Nanobody variants against a phosphoribosyl-ATP pyrophosphatase

The binder covers a mostly helical surface of phosphoribosyl-ATP pyrophosphatase from Planctomycetota. This surface mixes tyrosine rings with lysines and acidic side chains, and takes in a short stretch of loop. The binder is a 120-residue nanobody, which reaches it through three loops: CDR1, CDR2 and CDR3.

Target sequence: MPEDDVLNRLMSEIHNKAAQLPEKSYTTHLIRGGVEKMGAKILEEAAEVVDAAEKSTASDNDHLVYEACDVLYHLWVLLGSRGVTVDDLRRELQRREGTSGLEEKASRKAPDAT

Starting nanobody: QVQLVESGGGLVQAGGSLRLSCAASGFTVSNSWMAWYRQAPGKQRELVAAITRFDDTMYADFVKGRFTISRGNAKNTVYLQMNSLSVEDTAVYYCATMLDPNYDLTFDYWGQGTQVTVSS

Here is the predicted structure of the unmutated complex.
Amino acid sequence: MPEDDVLNRLMSEIHNKAAQLPEKSYTTHLIRGGVEKMGAKILEEAAEVVDAAEKSTASDNDHLVYEACDVLYHLWVLLGSRGVTVDDLRRELQRREGTSGLEEKASRKAPDAT
Amino acid sequence: QVQLVESGGGLVQAGGSLRLSCAASGFTVSNSWMAWYRQAPGKQRELVAAITRFDDTMYADFVKGRFTISRGNAKNTVYLQMNSLSVEDTAVYYCATMLDPNYDLTFDYWGQGTQVTVSS
């Protein structure tokens, strides 16, 4: 089931690309550019998502989805080059679902009484 | 309909320069991945340069700083400035684009090519 998920498959391919560094791959180009290059690409693609959202109509989000997938791809490359898995992301998001802002604040240690 | 038309090729002496142009129609160059490929007689087509929608550029190792890919968004055109040409640069040069991203650099649409011949 998880390996049939396209987001898992994308991350798995990126892990393979990071191990093999095939020459005719944009993923290799990004990884060889390091965190600075990959980070710059994530920020650039995020700006396209914002621009697409400003130009989308209520009945037509196809271009917005297109741009969002570009962001996801570039984010997956950075994360995957560092060995992060989709399960890592799921665990963090699940942690946030089980803890509300008020519940989290209530569970913090009392301030230092000393 | 997507169309790509290359121009600017020709005969040039070694050490010379050429600027290739690729006029595009049926899509917007500023929102597309664009590339230049070349094919010498008896060889496979090979990537020369690519430019992403945000002007991020990639060059084949053999380019070694001699070529520059750029775009003229007002003219819906992509350029390849080629300097310090050598006989080994003799090839047909093709402009290419993809409508959907392909991160293994597999381009969908191709021009007819323009011949570059470098004489010694």

All structures and outcomes here come from computed models of the complex, not from measurements. Residues are numbered sequentially along each chain, not by an antibody scheme. Every replacement is in the binder, and each variant is built from and compared with the running best, initially the starting nanobody.

1. What does D56N do in CDR2, where D56 forms a salt bridge with target K37 and rests against target K41? Result: The variant ranks lower, and the model cannot place it reliably. Asparagine keeps roughly the shape of aspartate but is neutral, which suggests that the negative charge matters beside these two lysines.

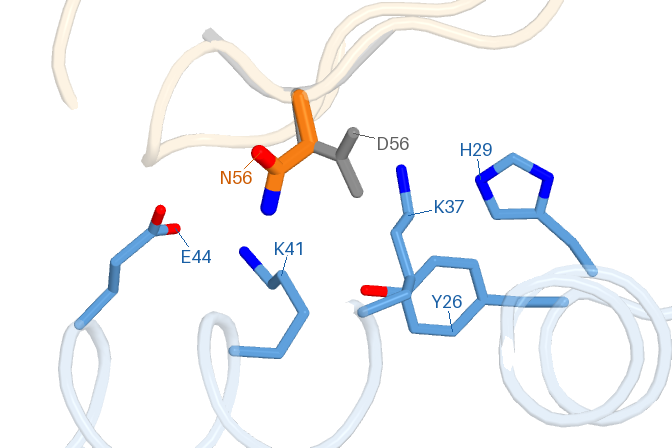
D56N is overlaid on the earlier pose, with the old side chain in gray, the new one in orange and target residues including K37 and K41 in blue. These views use one predicted model apiece and draw its polar contacts as dashes; a bond that most other predictions lack is treated as absent in the text.

2. In CDR2, F54 lies against target E45. How does F54R fare? Result: The replacement is predicted to destabilize the complex. No dependable pose emerges to show whether arginine pairs with the glutamate. A long, flexible side chain may be a poor substitute for a compact ring here, even with a complementary charge.

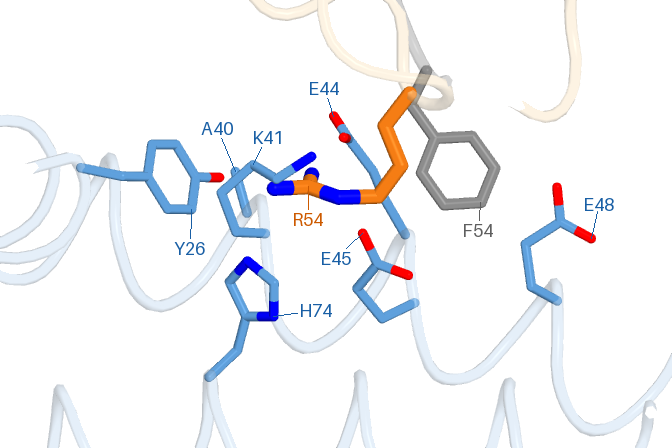
F54R is overlaid on the earlier pose near target E44, E45 and E48.

3. What follows from D104T, at a CDR3 aspartate that forms a salt bridge with target K17? Result: The modelled interaction gets weaker. The new contacts are uncertain, but neutral threonine cannot form that ion pair, a likely reason for the drop.

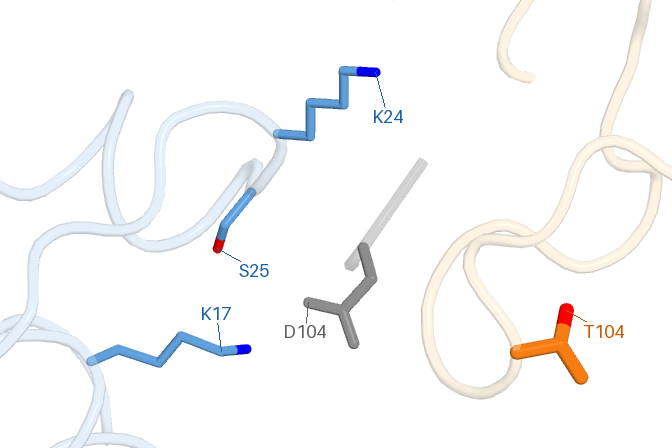
D104T appears on the earlier pose beside target K17, K24 and S25.

4. Y103 in CDR3 touches target Y26 and Y73, and its backbone hydrogen-bonds to that of Y26. What is the effect of Y103R? Result: It is expected to reduce affinity, and the binder's placement becomes unclear. Arginine probably cannot reproduce the fit of a broad ring against two tyrosines.

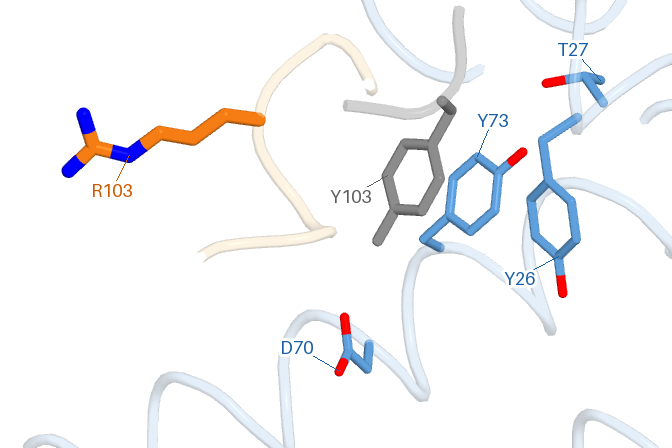
Y103R is laid onto the earlier pose with target Y26, D70 and Y73.

5. How does D104Y compare, putting a ring in place of the aspartate paired with target K17? Result: This variant ranks lower and has no trustworthy pose. Aromatic rings can interact favorably with lysine, but here that seems not to make up for the lost charge.

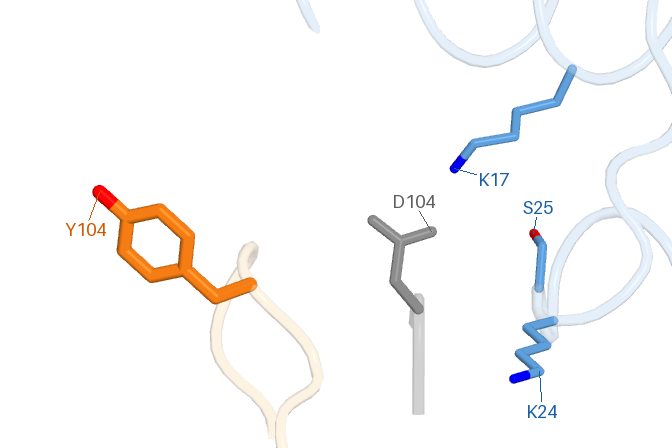
D104Y is shown on the earlier pose near target K17, K24 and S25.

6. What happens with D104W, which gives the same partner of target K17 the largest side chain of all? Result: Tryptophan is predicted to destabilize the complex, and its contacts cannot be assigned. Threonine, tyrosine and tryptophan differ widely in size, so their shared lack of negative charge is the simplest explanation.

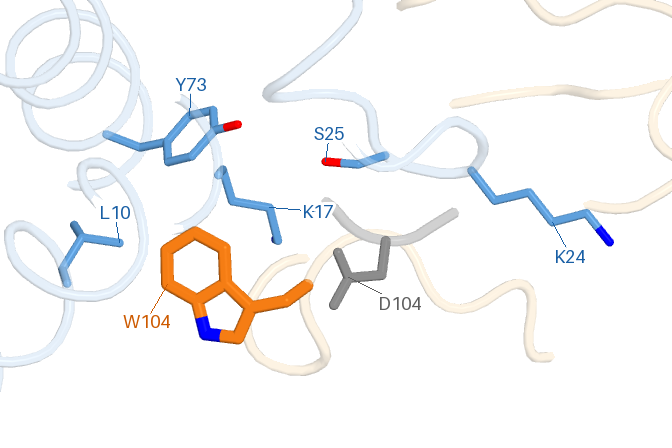
D104W sits on the earlier pose among target L10, K17, K24 and Y73.

7. Binder D56 pairs with target K37 and touches target K41. What does D56Y change? Result: The modelled interaction weakens, leaving no settled arrangement of the chains. As with asparagine, the likely cost is the loss of an acid next to the lysines, and the added bulk may contribute.

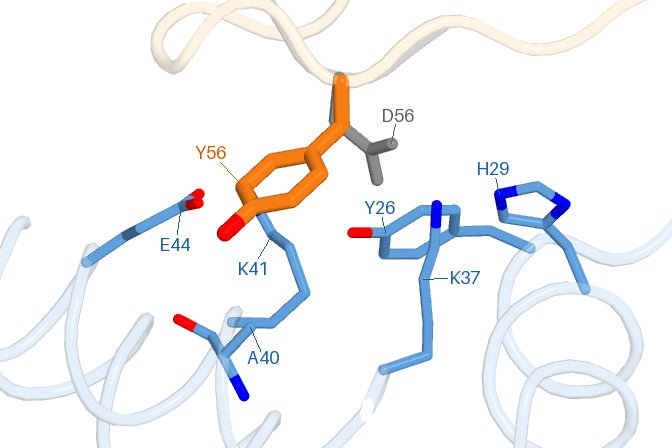
D56Y is overlaid on the earlier pose beside target H29, K37 and K41.

8. In CDR1, W33 leans on target Y26. Where does W33F rank? Result: It ranks lower than the running best, without a reliable pose. The smaller ring may meet Y26 less well, so aromatic character alone appears insufficient.

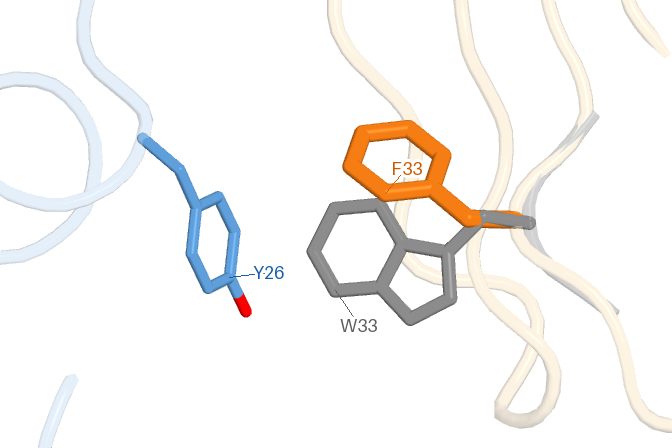
W33F is drawn on the earlier pose with target Y26.

9. What comes of Y103T, which shortens the side chain lying against target Y26 and Y73? Result: The replacement is expected to reduce affinity, so the starting nanobody remains the running best. The variant cannot be positioned with confidence. Threonine could in principle keep the backbone hydrogen bond, but it is probably too short to reach both rings.

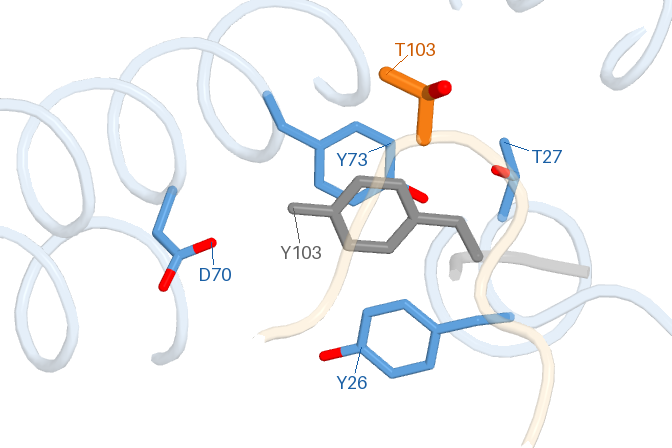
Y103T appears on the earlier pose near target Y26, T27 and Y73.

10. R53 in CDR2 forms salt bridges with target E67 and D70. What does R53K do? Result: The variant ranks higher and becomes the running best. K53 keeps the bridge to D70 and lies against target Y66, while binder P101 loses its contact with that ring. Binder D56 gains a hydrogen bond to target Y26 and a salt bridge with target K41. Lysine retains the positive charge in a smaller end group, which may let CDR2 settle more favorably.

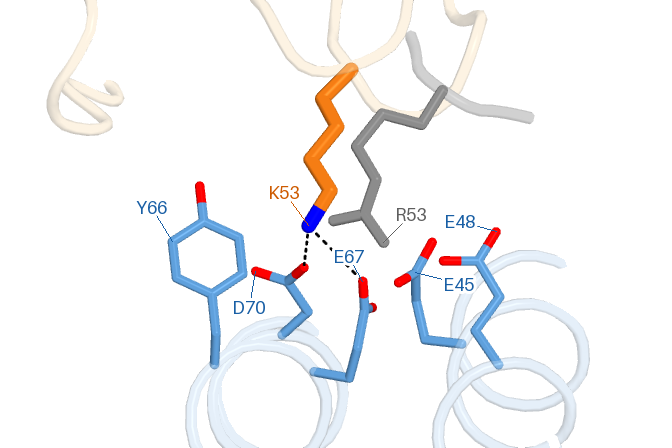
R53K is shown with target E45, Y66, E67 and D70.

11. How does Y103H fare, exchanging the ring that meets target Y26 and Y73 for a different one? Result: The modelled interaction gets much weaker, and no clear pose is found. Histidine is smaller and more polar than tyrosine. Together with the arginine and threonine variants, this suggests that the site needs a larger aromatic surface.

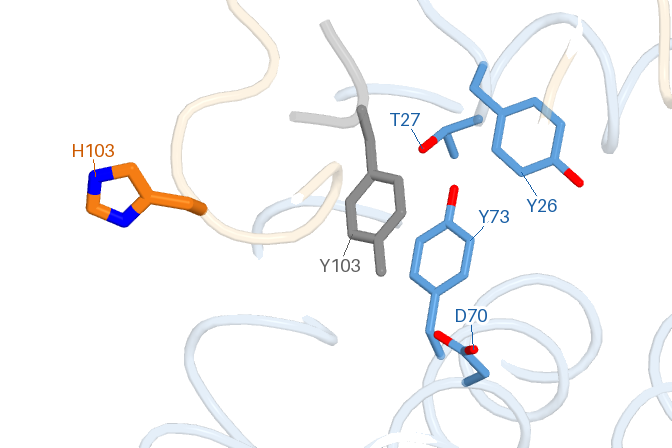
Y103H is laid onto the earlier pose beside target Y26, D70 and Y73.

12. With K53 in the binder, F54 touches target Y26, E45, D70 and H74 and makes a backbone hydrogen bond to target K41. What does F54R do in this setting? Result: It ranks far lower, with its placement unresolved. Arginine fares poorly in both backgrounds, plausibly because it gives up ring packing and puts a second positive charge next to position 53.

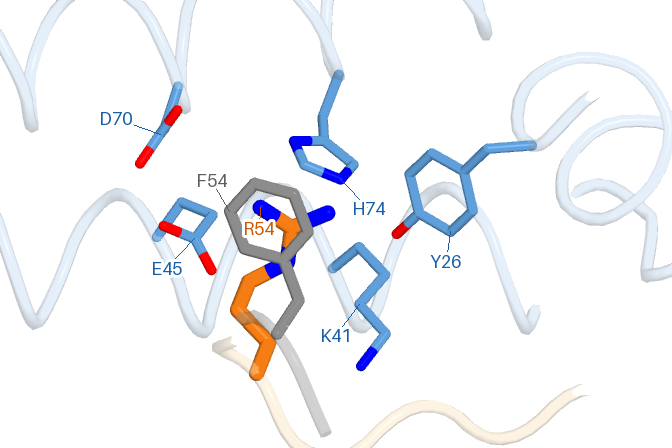
F54R is overlaid on the earlier pose among target Y26, K41, E45, D70 and H74.

13. T52 in CDR2 sits against target Y26. What is the effect of T52F? Result: The replacement is predicted to stabilize the complex and joins R53K in the running best. F52 reaches both Y26 and H29 of the target, probably covering surface that threonine is too small to fill. Its neighbors shift too. Binder K53 leaves target Y66, gains a salt bridge with target E45 and takes over from F54 the backbone hydrogen bond to target K41. Binder F54 leaves target Y26 and meets target E44, so some of the benefit may come from rearranging the loop.

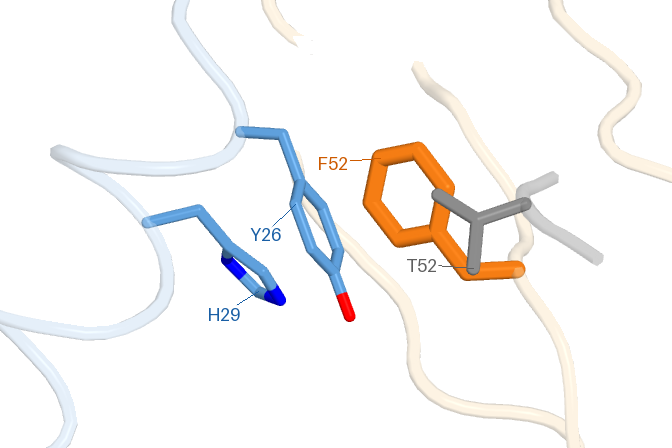
T52F is shown beside target Y26 and H29.

14. Binder F54 now rests on target E44, E45 and E48. How does F54H compare? Result: The ranking is essentially unchanged, and the running best keeps phenylalanine. H54 hydrogen-bonds to E44 and E48, while binder K53 loses its backbone bond to target K41. The polar contacts may offset what is lost, and histidine, unlike arginine, preserves a compact ring.

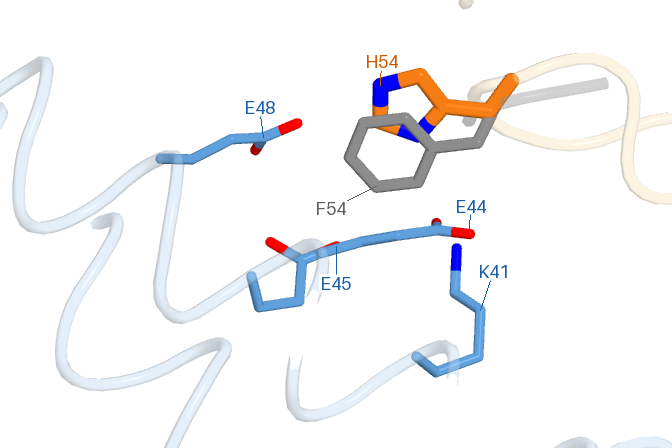
F54H is drawn with target K41, E44, E45 and E48.

15. Binder D56 now touches and hydrogen-bonds to target H29 while pairing with target K37. What follows from D56T? Result: It is expected to reduce affinity sharply. The model offers no reliable contacts, but threonine, like asparagine and tyrosine, removes the charge, again pointing to a need for the acid.

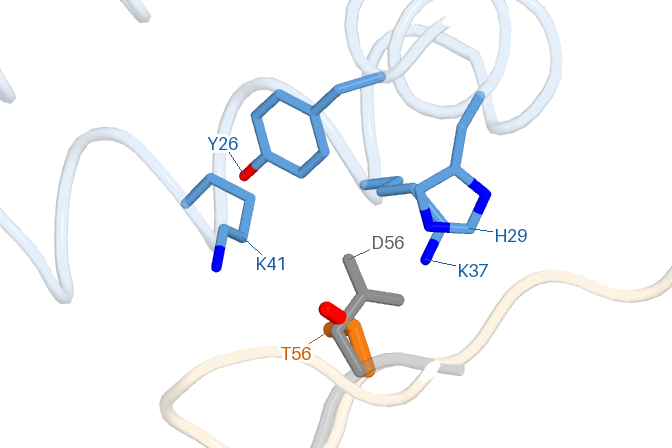
D56T appears on the earlier pose near target H29, K37 and K41.

16. L105 in CDR3 lies against the target loop residues K24 and S25. What happens with L105Y? Result: The variant ranks far lower and is set aside. Y105 keeps both contacts, reaches target Y26 and hydrogen-bonds to its backbone. These contacts do not explain the drop, and they show that touching more of the target need not improve a design.

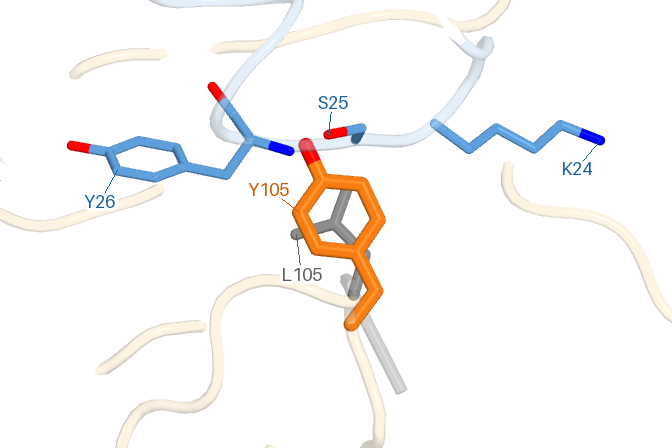
L105Y is shown with target K24, S25 and Y26.

17. What does W33M do, placing a flexible side chain where tryptophan meets target Y26? Result: The modelled interaction holds about steady, and W33 stays. M33 still touches Y26, and binder K53 gains packing against target E45. Methionine may adapt to the ring in a way that rigid phenylalanine cannot, although the two are tested in different backgrounds.

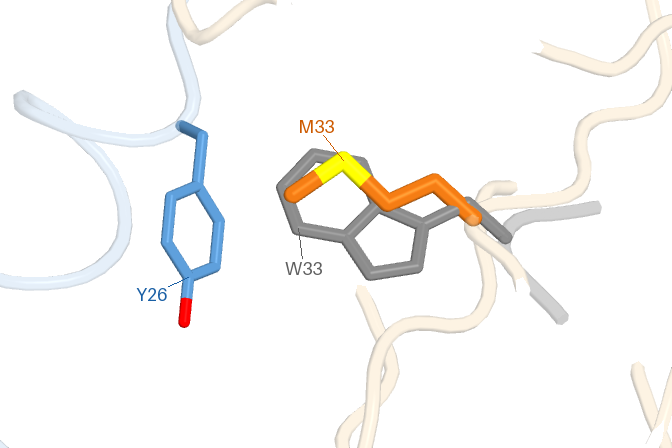
W33M is drawn next to target Y26.

18. T106 in CDR3 has no consistent contact with the target. How does T106N fare? Result: The replacement is expected to enhance affinity and is carried forward. N106 only grazes target K24, so direct contacts do not account for the gain. An effect on the shape of CDR3 is possible.

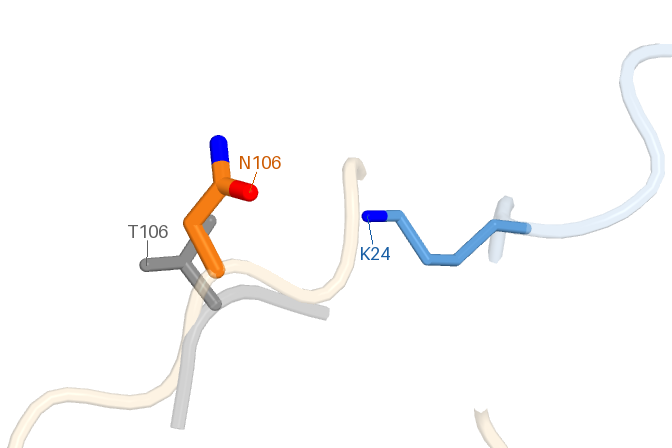
T106N is shown near target K24.

The best design overall is T52F+R53K+T106N. It ranks far higher than the starting nanobody, and its interface is predicted with moderate confidence.

Final nanobody: QVQLVESGGGLVQAGGSLRLSCAASGFTVSNSWMAWYRQAPGKQRELVAAIFKFDDTMYADFVKGRFTISRGNAKNTVYLQMNSLSVEDTAVYYCATMLDPNYDLNFDYWGQGTQVTVSS

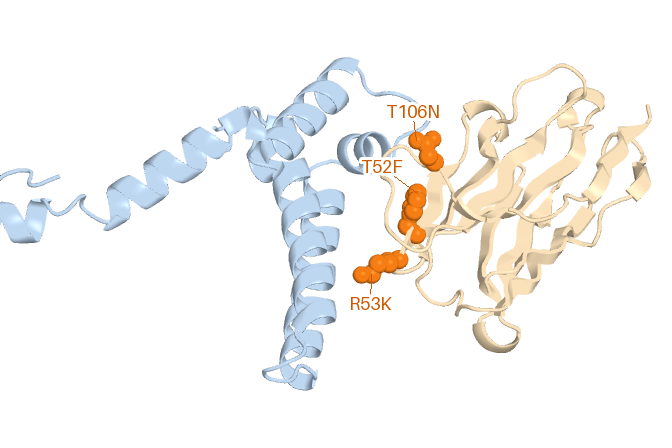
The final complex is shown with the target in pale blue, the binder in pale orange and the side chains that differ from the start as orange spheres.

On this target, the predictions favor a binder that surrounds target Y26 with large side chains. Binder W33, F52 and Y103 all touch it. F52 also reaches target H29, as does binder M58, while Y103 adds a contact with target Y73 and a backbone hydrogen bond to Y26. Tyrosine is preferred at binder position 103 over arginine, threonine and histidine. Position 33 accepts tryptophan or methionine, whereas phenylalanine ranks lower in the starting background.

Around these rings, the models favor specific charge pairs. Lysine at binder position 53 meets target E45, E67 and D70, and outranks arginine. Aspartate at 56 pairs with target K37 and K41, and aspartate at 104 pairs with target K17. Every neutral replacement tried for these two acids ranks lower. Two like-charge approaches remain, binder D104 near target E13 and framework D61 near target E23, and their cost is unknown.

Elsewhere, the predictions favor a compact ring, phenylalanine or histidine, at binder position 54 against the target's glutamates, with leucine at 105 and asparagine at 106 beside the target loop. They argue against tyrosine at 105 despite its extra contacts, and against arginine at 54 despite the acidic surface it faces.